# A minibinder meets an Arthrobacter antitoxin domain

Our target is an antitoxin Xre/MbcA/ParS-like toxin-binding domain-containing protein from Arthrobacter: MKHEPAIPGIHEVVRELTDDLGPTMVSALAGDRVRLTADDWVMEDGPEPDEDEAERLRFAYDQWQLLAAQGADRARAWFIGDNPRLGDESPVMAIHDGRFDDVRNAANAFLKEGTRSDRR

We start from this 71-residue minibinder: MIEVKEIKNLEDAREALKNPKGRLILKVVHKGKEWEYPIEDPKGVLKFFEKIMAPQIAQGLIKVYIEEIIN

Predicted complex (target, then binder):
């Protein structure tokens, strides 16, 4: 018999992201520029994101968890500001556009800078 | 001192971010909840605002504010 570690369902992923980043950011992360689709997805009995949207959301979820350990406010600021590693595009828009490897590299760079802020 | 400006369009955002005197915070309000984003890169935040937030404001889905905290 085989047991795998529990992976959060997509509705839980969206709820956690929305609590931390807000429905505007979450909808944008998934690929929507004009609607608040996150409002629909947070409902347990609501619609689910499609495969491409879910991929973006799960990727963003993983990056958020890594970055928020450095401080949630700094992570939020990082998501919406221009990033030279992304061609002066924001991480939210880069995820929106499916540039996952680029974003992963930018997030790793942010983590290296943030972890050295402790001067003790 | 905290100065708060409601941002209704791109020009409001541009003016609020033009010459910061202190720390800037972007606030998004939706259905009685709010989220804050420190603004560390005003030019980048303005680009993000144009692409994502301005359409949502125009539809009445969110309200956006910029706070400036001045010593």
């Amino acid at each position: 018999m085989k047991h795998e570690p529990a992976i959060p369902g997509i509705h839980e992923v969206v709820r956690e992201l929305t609590d931390d980043l807000g429905p505007t950011m979450v909808s944008a992360l998934a690929g929507d520029r004009v609607r608040l689709t996150a409002d629909d997805w947070v409902m347990e009995d609501g619609p689910e994101p499609d495969e491409d949207e879910a991929e973006r959301l799960r990727f963003a979820y993983d990056q958020w968890q890594l970055l928020a350990a450095q401080g949630a406010d700094r992570a939020r600021a990082w998501f919406i500001g221009d990033n030279p590693r992304l061609g002066d595009e924001s991480p939210v828009m880069a995820i929106h556009d499916g540039r996952f490897d680029d974003v992963r590299n930018a997030a790793n760079a942010f983590l290296k800078e943030g972890t050295r802020s402790d001067r003790r | 001192m905290i100065e708060v400006k409601e941002i209704k369009n791109l020009e409001d955002a541009r003016e609020a971010l033009k010459n910061p005197k202190g720390r800037l915070i972007l606030k998004v309000v939706h259905k009685g909840k709010e989220w804050e984003y420190p603004i560390e890169d005003p030019k980048g935040v303005l680009k993000f605002f144009e692409k994502i937030m301005a359409p949502q404001i125009a539809q009445g889905l969110i309200k956006v504010y910029i706070e400036e905290i001045i010593n």

Let's look at the site. Target M25, I80, V92 and M93 offer a hydrophobic surface, with charged groups such as D39, R76 and D82 nearby. The binder meets it mainly through its third strand and second helix. Every structure and binding effect we discuss is computed; none is measured.

## The strands and the helix face

We begin with P38I and Q56H. Binder P38 rests on target D73 and A77, while binder Q56 packs against target T24 and L36 and hydrogen-bonds to T24 and the R35 backbone.

Predicted binding is stronger, and this becomes the current lead. The histidine preserves glutamine's contacts, and the isoleucine keeps only target D73. Isoleucine may suit a strand better than proline, but we cannot separate the two mutations.

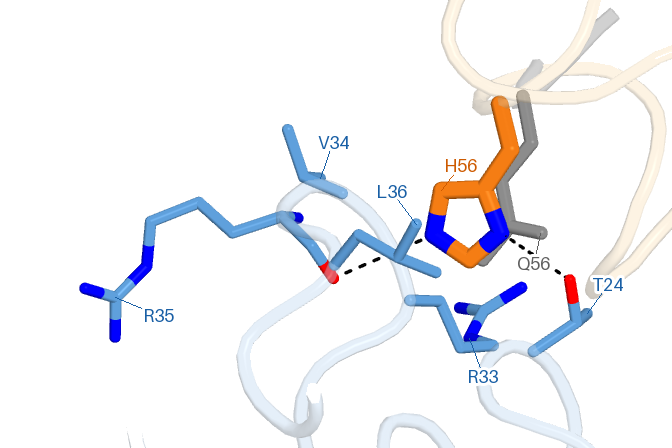
Q56H, with the old side chain gray, the new one orange, and target T24, R35, L36 and their neighbors blue. Here and below, any dashes link polar atoms that lie close in one sampled model; the discussion ignores those that don't recur across predictions.

Next come F48A and I52V. Binder F48 touches target I80 and V92; binder I52 reaches target T24, A28, R33, V92 and M93.

Predicted binding hardly moves, so the lead stays. Alanine only grazes target I80, and valine retains T24 and A28. Binder M53 now meets target M25, which might offset some lost packing.

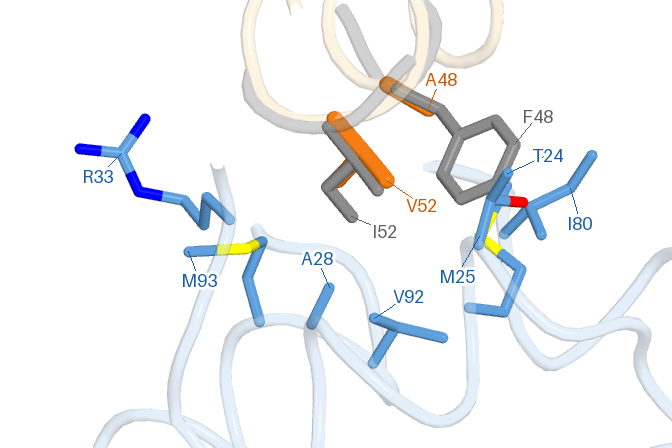
I52V and F48A among target T24, A28, I80, V92 and M93.

Now take H30Y with K43N. Binder H30 lies against target P23, L36 and D39, hydrogen-bonding to the aspartate, while binder K43 just brushes target D82.

The pair leaves predicted binding about the same and is not kept. Tyrosine reproduces histidine's contacts, plausibly because it too is a polar ring, and asparagine hydrogen-bonds to target D82.

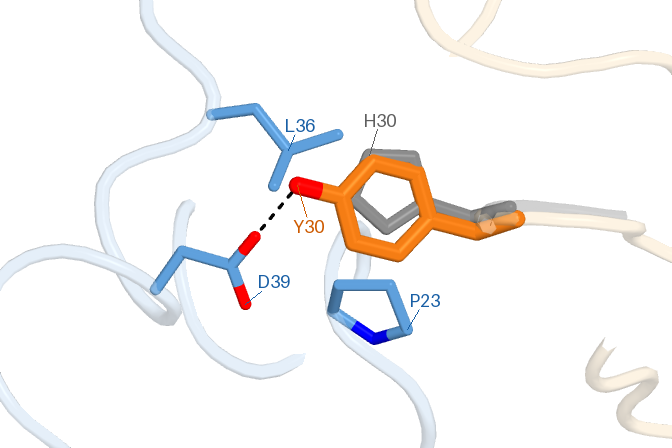
H30Y beside target P23, L36 and D39.

This step combines E36R and D41H. Binder E36 skims target R76. Binder D41, in a loop, hydrogen-bonds to the backbone of target D82, bringing like charges close.

Predicted binding is essentially unchanged, as is the lead. The arginine's backbone bonds to target R76, and histidine packs against G81 and D82. Binder K47 and K51 lose their salt bridges, however, perhaps cancelling any relief from repulsion.

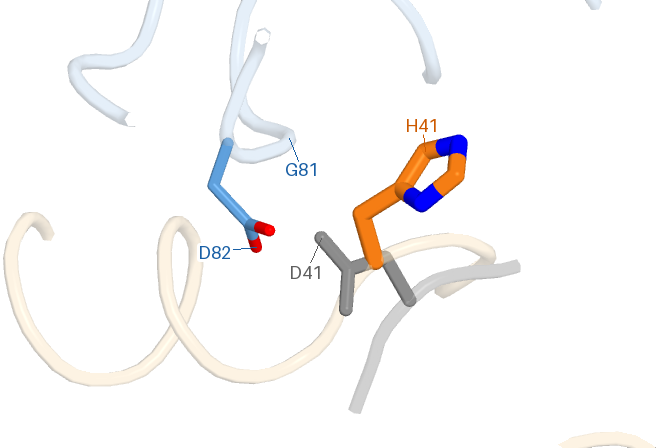
D41H next to target G81 and D82.

## Around target T24

What about M53L alone? Binder M53, on the second helix, makes only glancing contact with target T24.

Here predicted binding is stronger, and M53L joins the current lead. Leucine settles against target T24, as does binder I62, although binder H56 loses its hydrogen bond there. The shorter, branched side chain probably fits this spot more snugly than flexible methionine.

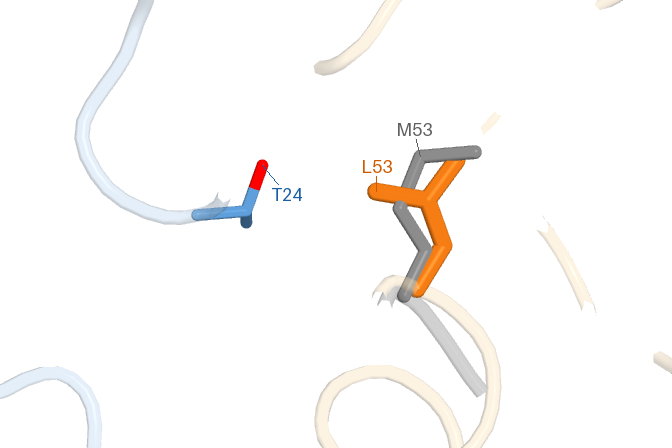
M53L beside target T24.

From that lead we try I38E and H56F. Binder I38 contacts target D73; binder H56 touches target T24 and L36 and now hydrogen-bonds to the V34 backbone.

Predicted binding is far weaker, and both are dropped. Glutamate leaves target D73 and scarcely reaches A77. Phenylalanine spreads over target T24 and R33 through L36 but cannot supply the hydrogen bond. An acid near target D73 could be responsible, as could the larger ring.

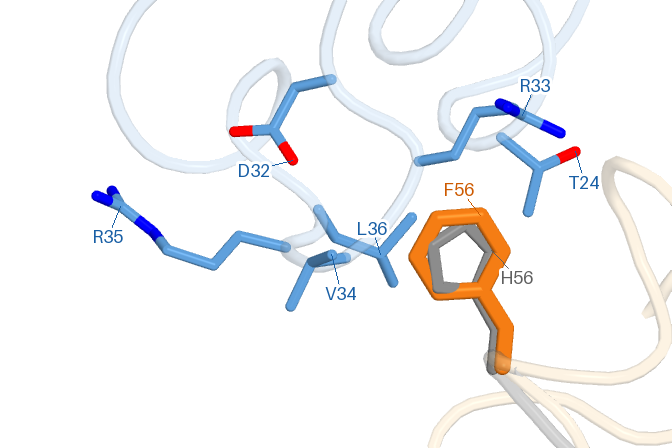
H56F with target T24 and the stretch from D32 to L36.

## The third strand and its neighboring loop

Consider I38M with D41M, replacing the isoleucine on target D73 and the aspartate bonded to the target D82 backbone.

We see no real change in predicted binding, and keep the lead. Binder M38 reaches target D73 and R74, whereas M41 finds no lasting partner. Binder K47 switches its salt bridge from target D82 to E89, suggesting an even trade of contacts.

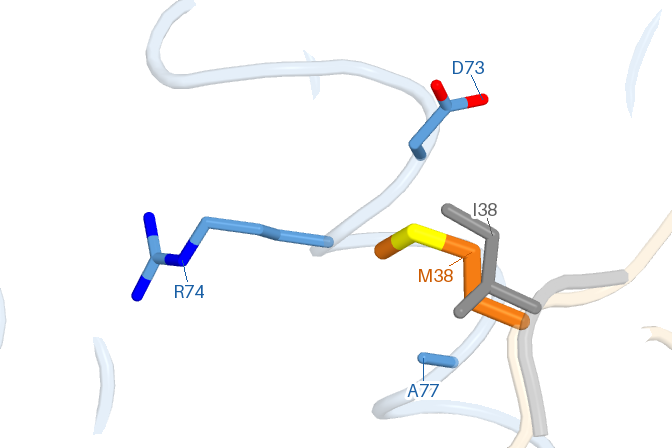
I38M near target D73, R74 and A77.

D41H now appears by itself, again removing the acid beside target D82.

Predicted binding stays level, so it is not adopted. This time histidine has no stable target contact. Binder G44 makes a backbone hydrogen bond with target D82, which may substitute for the aspartate's, while binder K47 loses its salt bridge there.

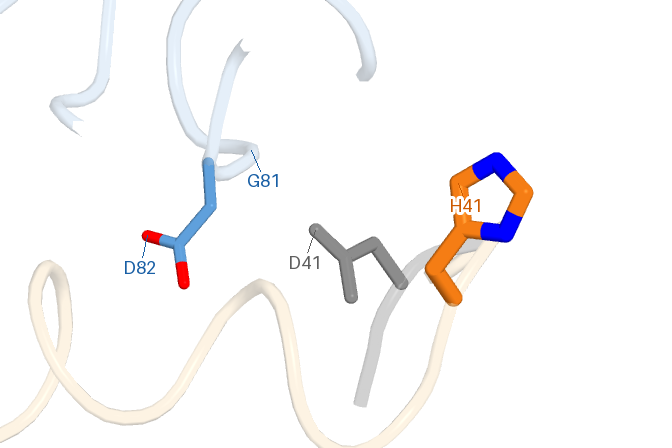
The single mutation D41H near target G81 and D82.

The next step pairs Y37D with F48L. Binder Y37 lies among target L21, M25, R76 and I80 and hydrogen-bonds to the L21 backbone. Binder F48 rests on target I80.

The result is much weaker predicted binding, and the lead stands. Aspartate forms a salt bridge with target R76 and still touches I80, but gives up L21 and M25; leucine shifts to M25. Replacing a ring with a charge on a largely hydrophobic patch is the likely cost, though F48L may contribute.

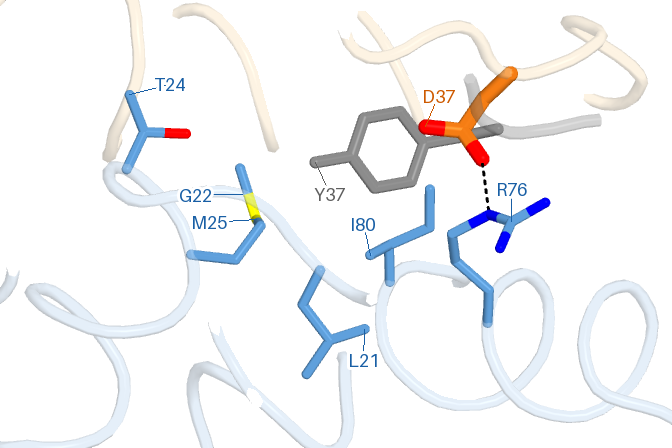
Y37D among target L21, M25, R76 and I80.

Y37F removes just the hydroxyl from that tyrosine, the group bonded to the target L21 backbone.

Binding is predicted to be about the same, and the lead retains tyrosine. Phenylalanine loses the hydrogen bond but still covers target L21, M25, R76 and I80. We can infer that the ring matters more than its hydroxyl.

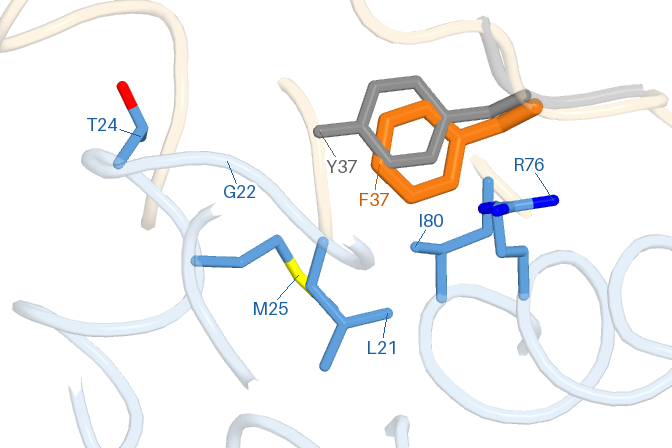
Y37F with target L21, M25, R76 and I80.

On either side of that position come W35K and E40Y. Binder W35 covers target G22 and P23 and hydrogen-bonds to the T18 and D19 backbones. Binder E40 touches target A77.

Little happens to predicted binding, and neither is kept. Lysine holds the target D19 bond and runs along D20, L21, G22 and the like-charged R76. Tyrosine contacts target R74 and A77. The new packing may balance the lost tryptophan and the repulsion.

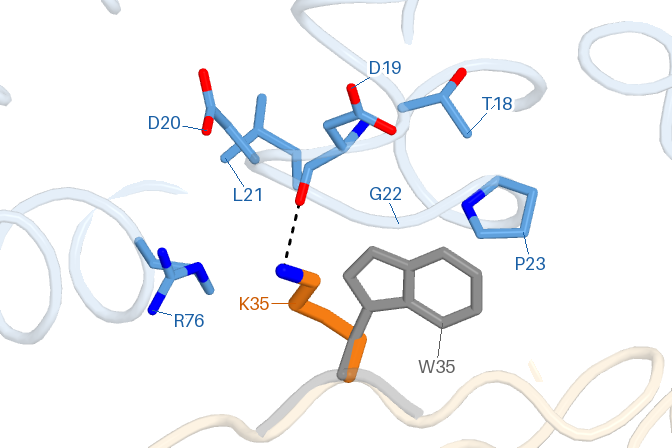
W35K alongside target T18 through P23, and R76.

With D41Y, a large ring replaces the aspartate bonded to the target D82 backbone.

Predicted binding is comparable, so the lead stays. Tyrosine makes no persistent contact; again binder G44 bonds to target D82 and binder K47 loses its salt bridge. The target seems fairly indifferent to this side chain.

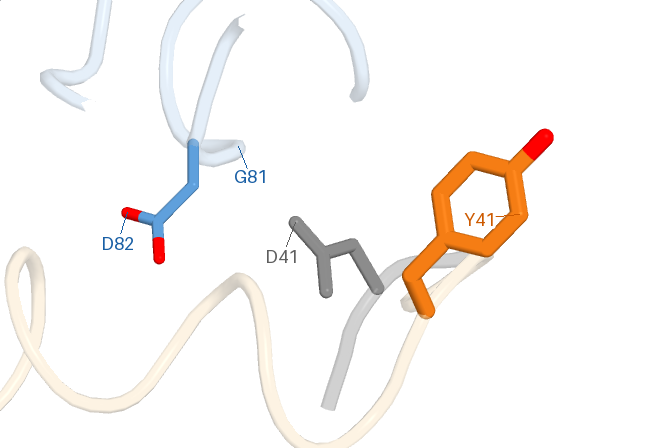
D41Y near target G81 and D82.

## The second helix and the target's R33–L36 loop

Back on the helix, L53F changes the leucine that sits against target T24.

This gives weaker predicted binding, and leucine remains. Phenylalanine still touches target T24, but binder I52 loses target T24 and V92, and binder D41 loses its hydrogen bond. The ring may be bulky enough to disturb how the helix sits.

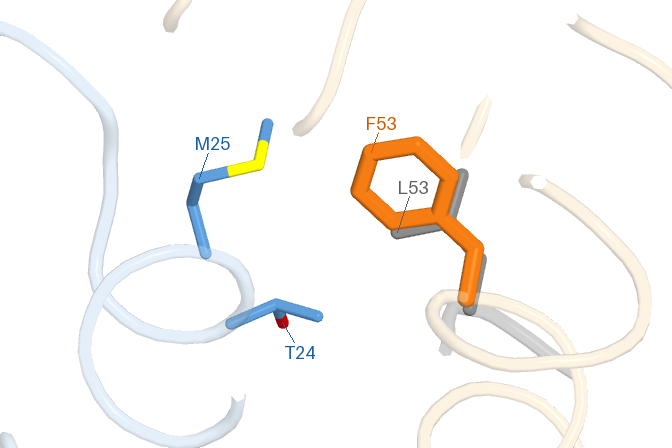
L53F beside target T24 and M25.

H56S shrinks the residue that contacts target T24 and L36 and bonds to the V34 backbone.

Predicted binding holds steady, and the lead keeps histidine. Serine only brushes target T24, V34 and L36, so the histidine's contacts appear dispensable.

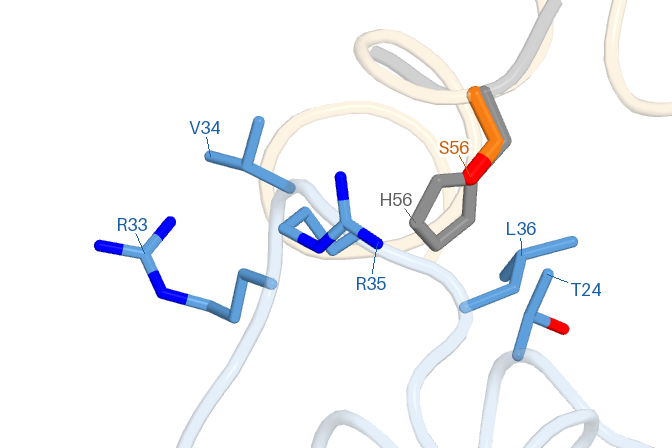
H56S near target T24, V34 and L36.

Now F48Y, A54L and I57V arrive together. Binder F48 contacts target I80, while binder A54 and I57 have no consistent target partner.

Predicted binding comes out stronger, and all three enter the current lead. Tyrosine stays on target I80, and the other two still lack steady contacts. Binder H56 gains packing against target V34 and R35, but the contacts neither clearly explain the gain nor single out a mutation.

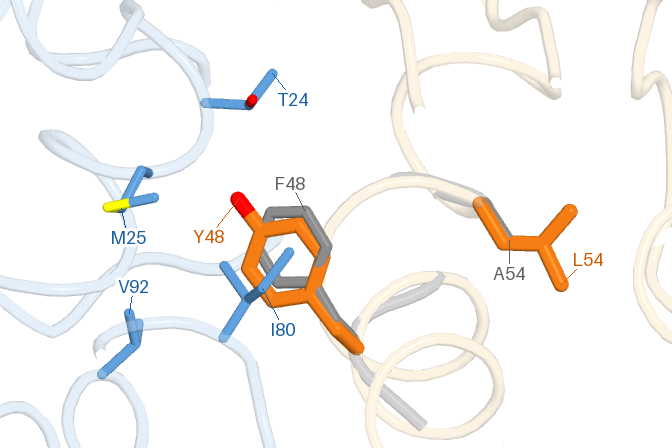
F48Y and A54L with target T24, M25, I80 and V92.

We turn to H30I, K31R and H56Y. Binder H30 touches target P23 and L36 and hydrogen-bonds to D39, which also forms a salt bridge with binder K31. Binder H56 lies against target T24 and V34 through L36, bonding to the V34 backbone.

Together they make predicted binding weaker, and are discarded. Isoleucine retains only target P23, arginine preserves the salt bridge, and tyrosine adds target R33 while moving its hydrogen bond to the R35 backbone. Losing the polar ring at binder position 30 may hurt, as may extra bulk at 56.

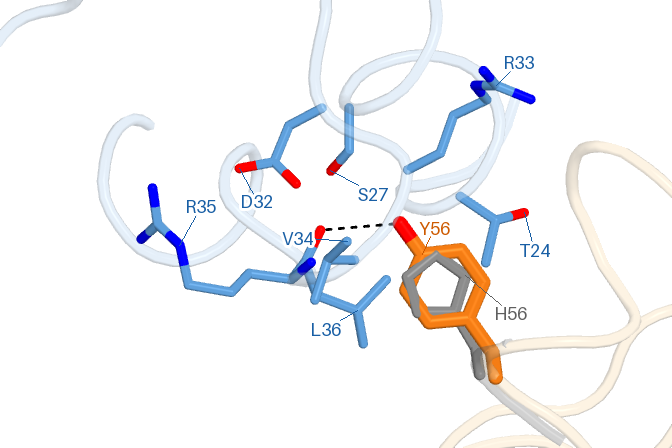
H56Y with target T24, S27 and the stretch from D32 to L36.

## The interface as a whole

The best design overall carries P38I, F48Y, M53L, A54L, Q56H and I57V. Its predicted binding is far stronger than the starting design's, and its interface is modelled with confidence.

Here is its sequence: MIEVKEIKNLEDAREALKNPKGRLILKVVHKGKEWEYIIEDPKGVLKYFEKILLPHVAQGLIKVYIEEIIN

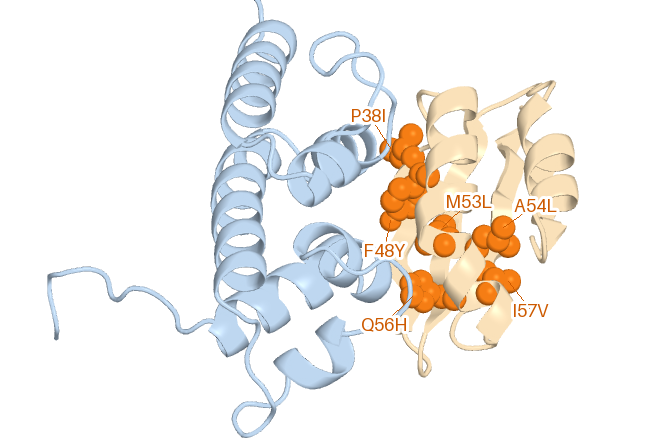
The final complex, with the target pale blue, the binder pale orange and side chains that differ from the start as orange spheres.

So what does this target want? On the binder's strands, the predictions favor an aromatic ring at 37 over target M25, R76 and I80, with the hydroxyl optional. They also lean toward a nonpolar residue at binder position 38, and a polar ring at 30 and a positive charge at 31, both facing target D39.

On the binder's helix, the clearest predicted preference is leucine at 53, against target T24. The best design also places its Y48 on target I80 and its I52 on target V92 and M93, although smaller residues are tolerated as a pair. Binder position 56 accepts histidine or serine, and loop position 41 takes varied chemistry.

The predictions argue against phenylalanine at binder position 53. They also suggest avoiding acids at 37 and 38, isoleucine at 30, and phenylalanine or tyrosine at 56, though each of those appears only alongside other mutations.